User: A lysine on one strand of this target sits in a nest of polar and nonpolar nanobody side chains. The target is a phage tail assembly protein from Sulfuricurvum sp., possibly just one domain of it.

Target sequence: MPKNEITSTEENNVTEERLDSVIVKLHDGKEVKMRRPKGRDMIASGVTTNPAMQEAIMISNLCMMTPQEVEDLDGDDFMLLVKERERFLK

Starting nanobody: QVQLQESGGGLVQAGGSLRLSCAASGSISDFDSMDWDRQAPGKQRELVATILRSGSINYADSVKGRFTISRDNAKNTVYLQMNSLKPEDTAVYYCNAWLIISGERSRNYWGQGTQVTVSS

Modelled complex:
């Protein structure tokens, strides 16, 4: 019981952690990988007080999309990405 | 368990090209994504390119149009073709395989990295 062995059950080049991303399938079948938000992402969205623009900046950073690509999303796909981002809040 | 080994890094003049390879010891089709990350001295590791199991591809804005990720599932190898290289692309480039274990857990496998240095 007192013997604590910190053992990497994998090699040093492997990490296992809380889900750090999700895959979101857009309505046209394209998939995007959305990473879990961090404080820096929330700070970056703070360059504006416009809530819709804040969401766009978050999605741009989390999904590796340019601002133009986010602006060109179908509205249903934009809202899907917002909804999936909110899953990380639970 | 899979091991990843990057190769193809080196010193190149600005405007030049390099092709990085990431050889996997197991099937790359078993992962939810294969990624290239990079880390410059004093900076955070950043995601550069990703290719999902489905074949969907995304790039960081800073490399879009210059870099191309691809894979060869039969050879268990992922590639990064880097064109029009700039000094700011100087970094250690890492291959990463990402797998969802459960709805709340994931696993990352990392290579050892390969140095890319772009001189002006």
């Amino acid at each position: 019981m007192p013997k604590n062995e910190i053992t990497s059950t994998e090699e040093n080049n492997v990490t296992e952690e809380r889900l750090d991303s999700v895959i979101v399938k857009l309505h046209d079948g394209k998939e995007v990988k959305m990473r879990r938000p961090k404080g820096r992402d929330m700070i970056a969205s703070g360059v504006t007080t416009n809530p819709a623009m804040q969401e766009a900046i978050m999605i741009s950073n989390l999904c590796m999309m340019t601002p133009q690509e986010v602006e060109d999303l179908d509205g249903d796909d934009f809202m899907l990405l917002v909804k999936e981002r909110e899953r990380f809040l639970k | 368990q899979v091991q990843l080994q990057e190769s193809g890094g080196g010193l190149v003049q600005a405007g030049g090209s390099l092709r990085l390879s990431c050889a996997a010891s197991g099937s790359i089709s078993d992962f939810d994504s294969m990624d290239w990350d990079r880390q410059a001295p004093g900076k955070q590791r950043e995601l550069v390119a990703t290719i999902l199991r489905s074949g969907s591809i995304n790039y960081a804005d800073s490399v879009k149009g210059r870099f191309t990720i691809s894979r060869d599932n039969a050879k268990n190898t992922v590639y990064l073709q880097m064109n029009s290289l700039k000094p700011e692309d100087t970094a250690v480039y890492y291959c990463n395989a990402w797998l969802i274990i459960s709805g709340e857990r994931s696993r990352n496998y990392w290579g050892q990295g390969t140095q890319v240095t772009v001189s002006s």

How do the two meet?

Model: That lysine is target K33, which forms a salt bridge with nanobody D35 and a hydrogen bond with nanobody S33. CDR2 lies against target E31 to K33, while CDR3 pairs backbone to backbone along the stretch from target N13 to L19. Numbering is sequential along each chain. All structures and outcomes here come from computational prediction, with no assay behind them. Each mutant carries swaps in the nanobody and is compared with the template, the best design so far.

User: What does S56D/W98F do?

Model: It is predicted to be beneficial and becomes the template. In CDR2, D56 keeps serine's hydrogen bond to the backbone of target E31 and adds packing on K30, despite lying near E31's like charge. In CDR3, F98 still packs on target S21 and K33 but gives up tryptophan's contacts with D20 and I23. Nanobody L52 now touches that isoleucine. Neither swap can take the credit alone.

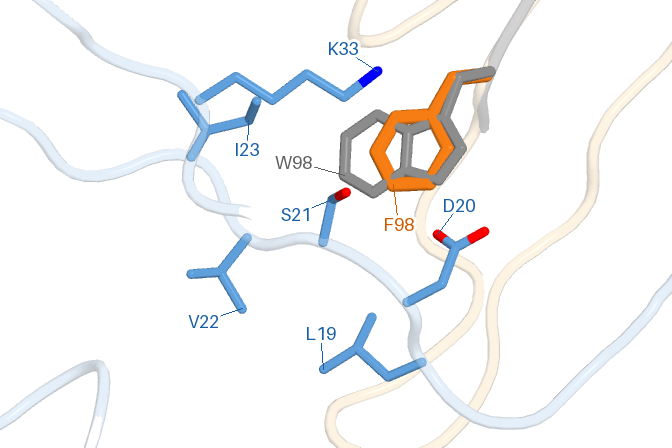
W98F near target D20, S21, I23 and K33, with the old side chain gray, the new one orange and target residues blue. Here and below, any dashes link polar atoms that lie close in one sampled model; the text follows the consensus of the predictions, so the two can differ.

User: And S33D/N58Y/R105K?

Model: This mutant comes out far behind in the prediction, with no reliable binding pose. In the template, nanobody S33 hydrogen-bonds to target K33, N58 rests on target M64, and R105 on target E17. An aspartate near a lysine sounds attractive, but without a pose the swaps cannot be judged individually.

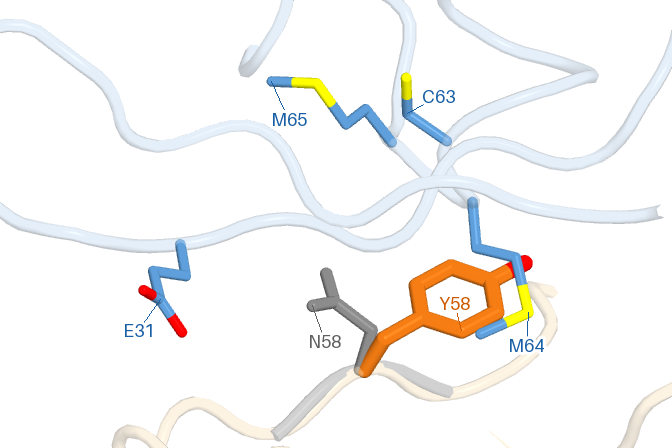
N58Y placed on the template's pose, near target E31, C63 and M64.

User: How about F98L/E104Y?

Model: The pair is predicted to be strongly deleterious. Leucine only grazes target S21 and K33, where the aromatic ring packs. Y104 keeps the backbone bond to target L19 and reaches K90, but nanobody S106 and N108 both lose hydrogen bonds to target D20. Poorer filling at 98 may unsettle the loop, though the tyrosine could also contribute.

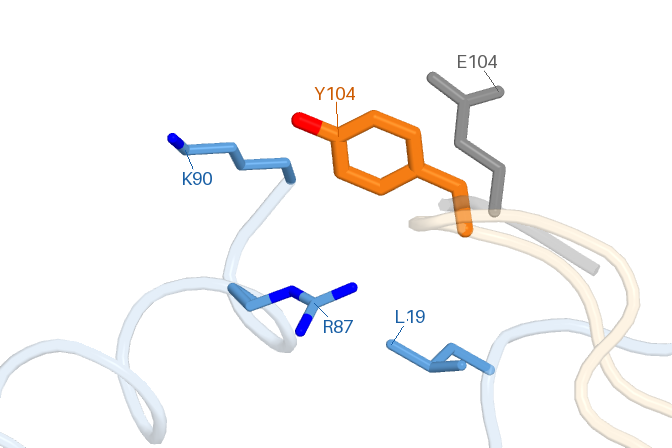
E104Y with target L19, R87 and K90.

User: What happens with S106H?

Model: It falls far behind in the prediction. This CDR3 serine hydrogen-bonds to both the backbone and side chain of target D20. Histidine keeps the backbone contacts and adds packing, but loses the side-chain bond, while nanobody N108 loses its bonds to target E17 and D20. The ring probably disrupts a polar network that suits a small hydroxyl.

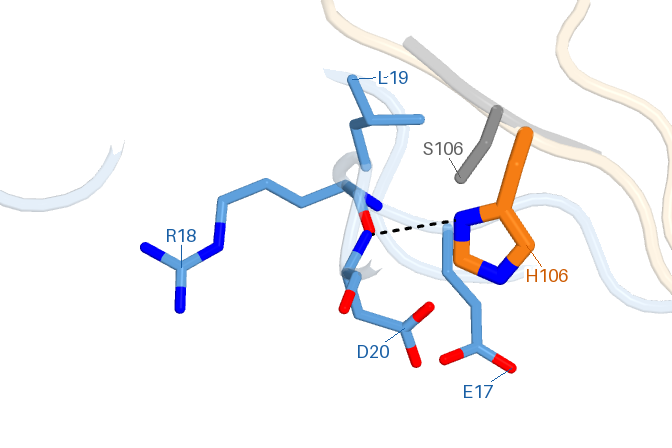
S106H beside target E17, R18, L19 and D20.

User: What about D35N/T50F/S102T?

Model: The predicted effect is severely deleterious, and the nanobody finds no convincing placement. D35N removes the charge that pairs with target K33, while T50F puts a large ring where threonine just brushes target K33 and M64. Either might disturb the lysine's surroundings. Nanobody S102 has only marginal contact with target L19.

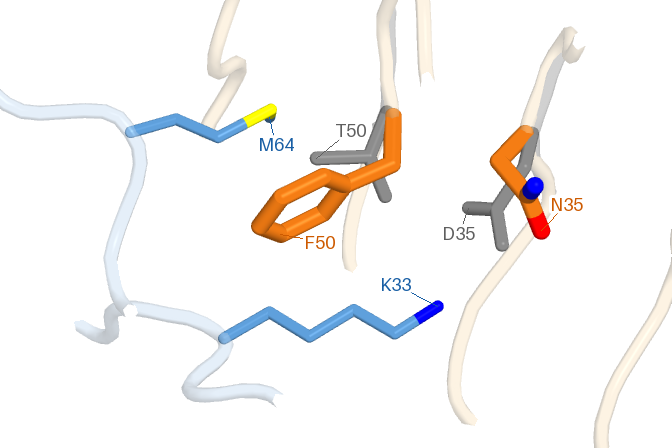
T50F and D35N overlaid on the template's pose, with target K33 and M64.

User: And D35N/Y109D?

Model: This one comes out behind. The salt bridge from CDR1 to target K33 becomes a hydrogen bond, and D109 drops tyrosine's packing on target V14. Nearby, nanobody R107 loses target V14 and E16, and N108 loses its backbone bond to target T15. Both a charge pair and a hydrophobic contact go, so the cost may be shared.

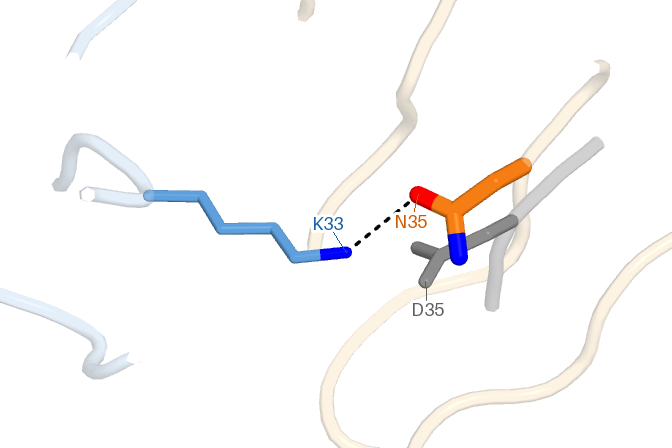
D35N next to target K33.

User: How does Y59E/S106T/N108H fare?

Model: It comes out ahead in the prediction, and all three swaps enter the template. T106 preserves serine's hydrogen bonds and packs on target D20 instead of L19. H108 keeps the bonds to target T15 and D20 but loses the one to E17. In CDR2, position 59 hardly meets target M64 either way, while T50 gains packing on target K33. Threonine plausibly fits because it retains the hydroxyl, but no swap is isolated.

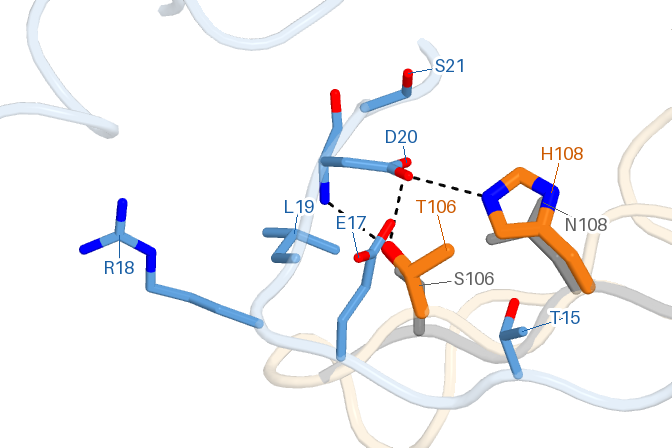
S106T and N108H with target T15, E17, L19 and D20.

User: What does E104H do?

Model: It is predicted to be deleterious. Both residues make the same backbone hydrogen bond from CDR3 to target L19, so the contacts leave the result unexplained.

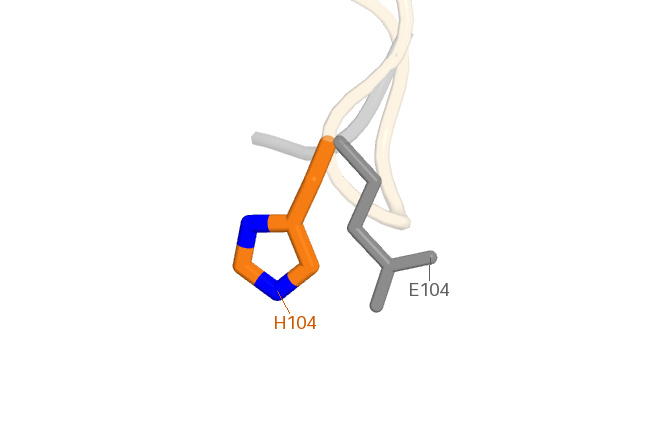
E104H, with no target residue close enough to be drawn.

User: And N58A/I100S/Y109K?

Model: The prediction puts it far behind, without a dependable pose. These swaps shrink or replace side chains that pack on target M64, L19 and V14, respectively. Losing cover over several hydrophobic residues at once is a plausible cause.

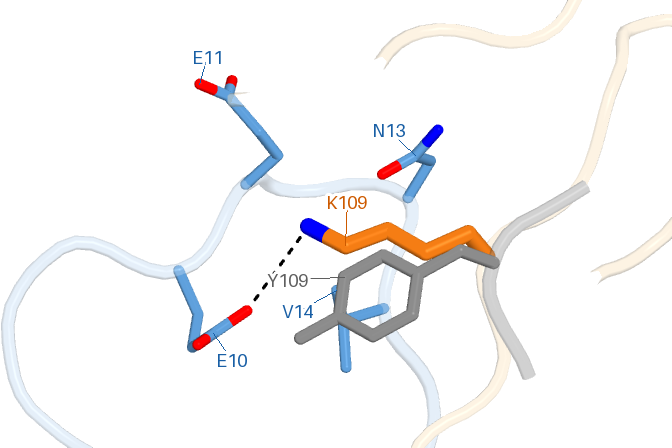
Y109K near target E10, E11, N13 and V14.

User: What about L52G/N58Y/F98E?

Model: This is predicted to be strongly deleterious, again with no settled pose. Glycine removes the leucine lying across target I23, E31, V32 and K33. Glutamate replaces the ring against target S21 and K33 with a charge, and tyrosine adds bulk beside target M64. Stripping the nonpolar packing around the lysine may be too costly.

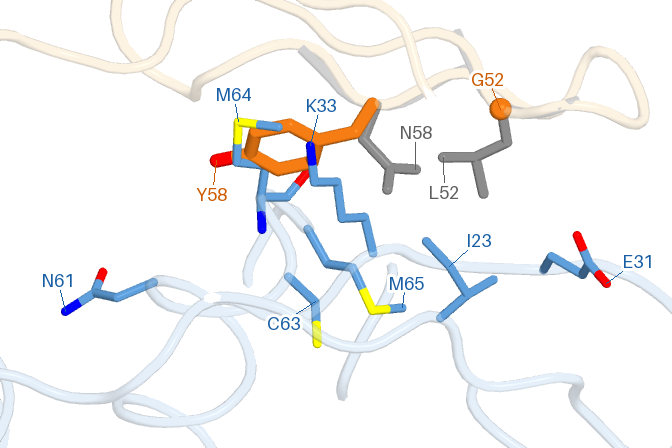
L52G and N58Y laid onto the template's pose, near target I23, E31, K33 and M64.

User: How about S54M/D56E/R105Y?

Model: It trails the template by a wide margin in the prediction. M54 packs on target E31 but lacks serine's hydrogen bond. The longer E56 loses the bond to that residue's backbone and only skims target K30 and E31, while Y105 loses the packing on target E17. Short polar side chains seem better matched to this edge of CDR2, although the swaps are not separated.

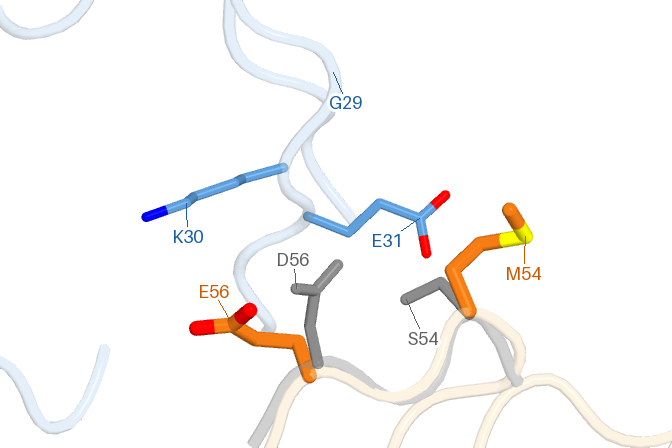
D56E and S54M beside target G29, K30 and E31.

User: And T50S/R107D?

Model: The predicted effect is deleterious. Without threonine's methyl, position 50 largely withdraws from target K33. D107 gains a hydrogen bond to target T15 but loses arginine's packing on V14 and salt bridge with E16. The backbone pairing shifts, and nanobody T106 loses its side-chain bond to target D20. A negative charge probably suits this acidic strand poorly.

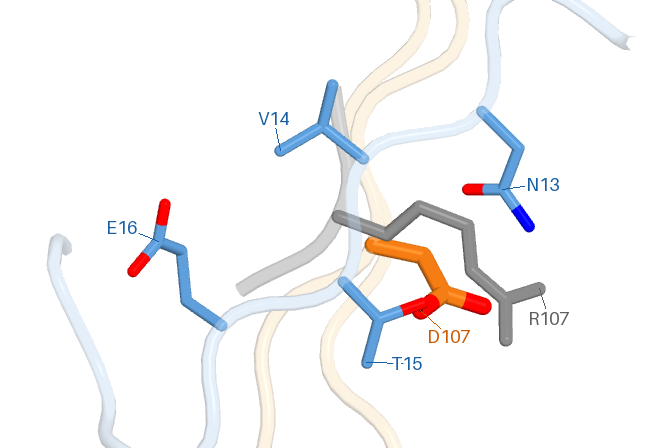
R107D with target N13, V14, T15 and E16.

User: What happens with N58Q?

Model: It is predicted to be beneficial and is carried into the template. Asparagine only packs on target M64. Glutamine keeps that contact, adds packing on target V32 and K33, and hydrogen-bonds to the backbones of target K33 and C63. The extra methylene appears to give the amide the reach to link strand and helix. Nanobody R105 also gains a salt bridge with target E16.

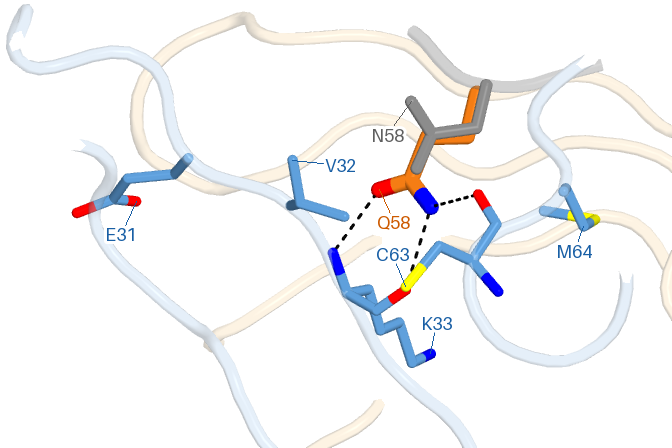
N58Q among target V32, K33, C63 and M64.

User: And L52I/S54K/R105G?

Model: That mutant comes out far behind. I52 touches the same target residues as leucine. K54 packs on target E31 but forms no salt bridge in place of serine's hydrogen bond. G105 gives up the salt bridge with target E16 and packing on E17, and may also loosen CDR3. The visible losses are at 54 and 105, but that does not clear isoleucine.

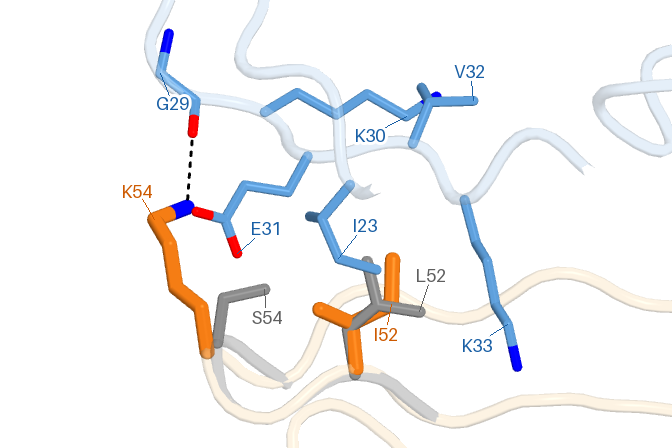
L52I and S54K near target I23, E31, V32 and K33.

User: What does F98W do?

Model: It is predicted to be neutral, so the template keeps phenylalanine. Tryptophan regains its hydrogen bond to target D20 and packing on I23 with no clear benefit. The packing both rings share, on target S21 and K33, seems to be what counts. This also hints that S56D drives the earlier S56D/W98F gain, though the background differs.

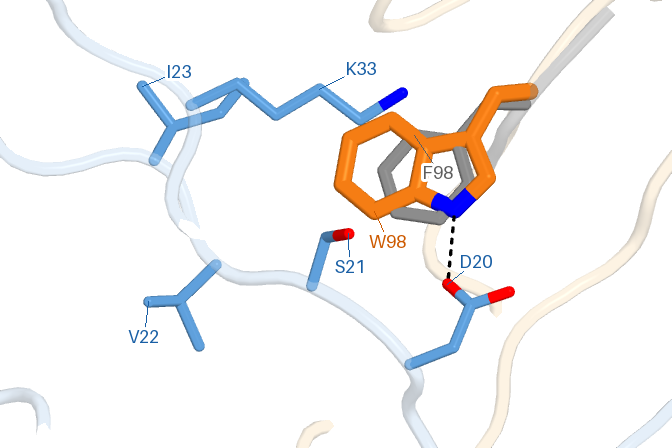
F98W with target D20, S21, I23 and K33.

User: How about S33D/L52I?

Model: The prediction is strongly deleterious and offers no trustworthy pose. Both nanobody positions contact target K33 in the template. Aspartate might crowd the negative charge already at nanobody D35, or isoleucine's branching might fit poorly. Each swap appears in another unfavorable mutant, but neither appears alone.

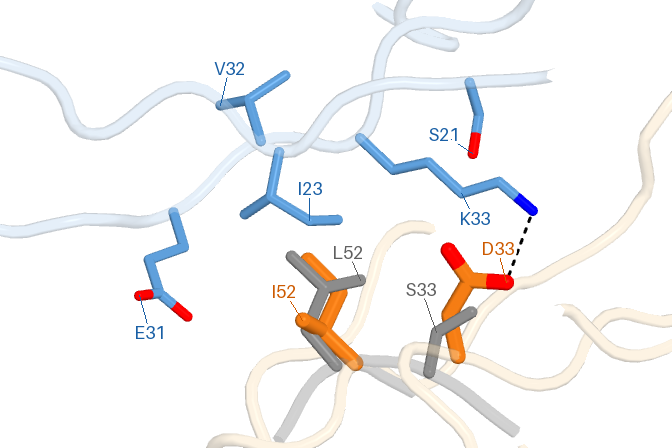
L52I and S33D near target S21, I23, E31 and K33.

User: And D35L/D56S/R105P?

Model: It lands far behind, with its placement unresolved in the prediction. The swaps remove the charges that pair with target K33 and E16, along with the aspartate that packs on target K30. Proline could also distort the CDR3 backbone where it pairs with the target.

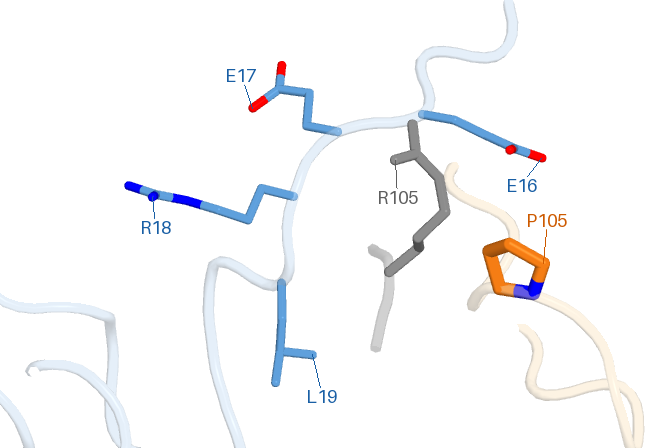
R105P superimposed on the template's pose, beside target E16, E17, R18 and L19.

User: What about T106Y?

Model: This swap is predicted to be highly deleterious. Tyrosine packs along target E17 to D20 but loses threonine's hydrogen bonds to E17 and D20. Nanobody E104 also loses its backbone bond to target L19, and W110 its bond to target T15. As with histidine, a ring here seems too large for the surrounding hydrogen bonds to survive intact.

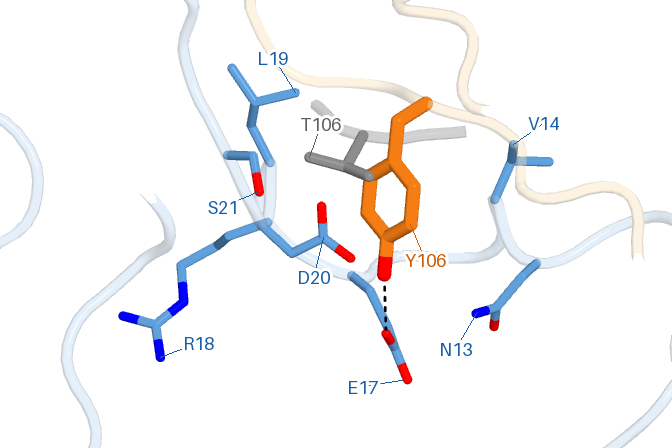
T106Y with target E17, R18, L19 and D20.

User: And R105G/Y109M?

Model: The pair comes out far behind in the prediction. Glycine loses arginine's hold on target E16 and E17, while methionine packs on target N13 instead of V14. Nanobody W110 loses its bond to target T15. CDR3 plausibly loses support at both positions.

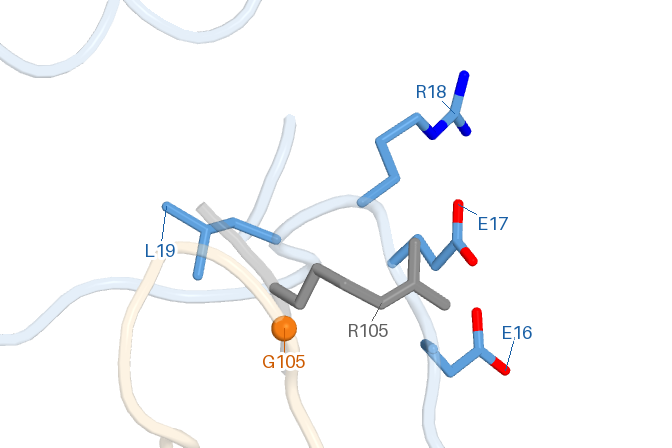
R105G beside target E16, E17, R18 and L19.

User: Which design is best overall?

Model: It is the one carrying S56D/N58Q/Y59E/W98F/S106T/N108H, which comes out far ahead of the start and has a confidently predicted interface.

Final nanobody: QVQLQESGGGLVQAGGSLRLSCAASGSISDFDSMDWDRQAPGKQRELVATILRSGDIQEADSVKGRFTISRDNAKNTVYLQMNSLKPEDTAVYYCNAFLIISGERTRHYWGQGTQVTVSS

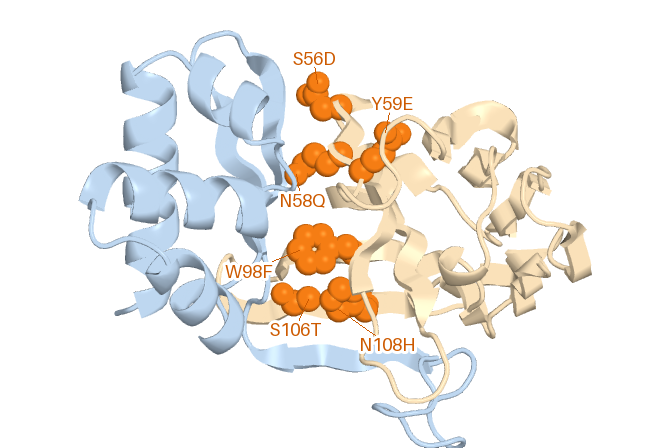
The whole final complex, with the target pale blue, the nanobody pale orange and side chains that differ from the start as orange spheres.

User: So what does this target want from a binder?

Model: The predictions favor enclosing target K33 with both polar and nonpolar partners: nanobody D35 for charge, S33 for a hydrogen bond, and T50, L52 and either phenylalanine or tryptophan at 98 for packing. In CDR2, they favor short polar S54 and D56 beside target E31, and glutamine at 58 to reach the target backbone.

Along the acidic strand, they favor intact CDR3 backbone pairing, with serine or threonine at 106 and asparagine or histidine at 108 bonding to target D20. Nanobody R105 and R107 pair with target E16, while I100 and Y109 cover target L19 and V14.

The clearest things to avoid are a ring at 106 and histidine at 104, each unfavorable on its own. Evidence from combined swaps also argues against removing the charge at 35, adding one at nanobody position 33, replacing either CDR3 arginine, or thinning the hydrophobic packing.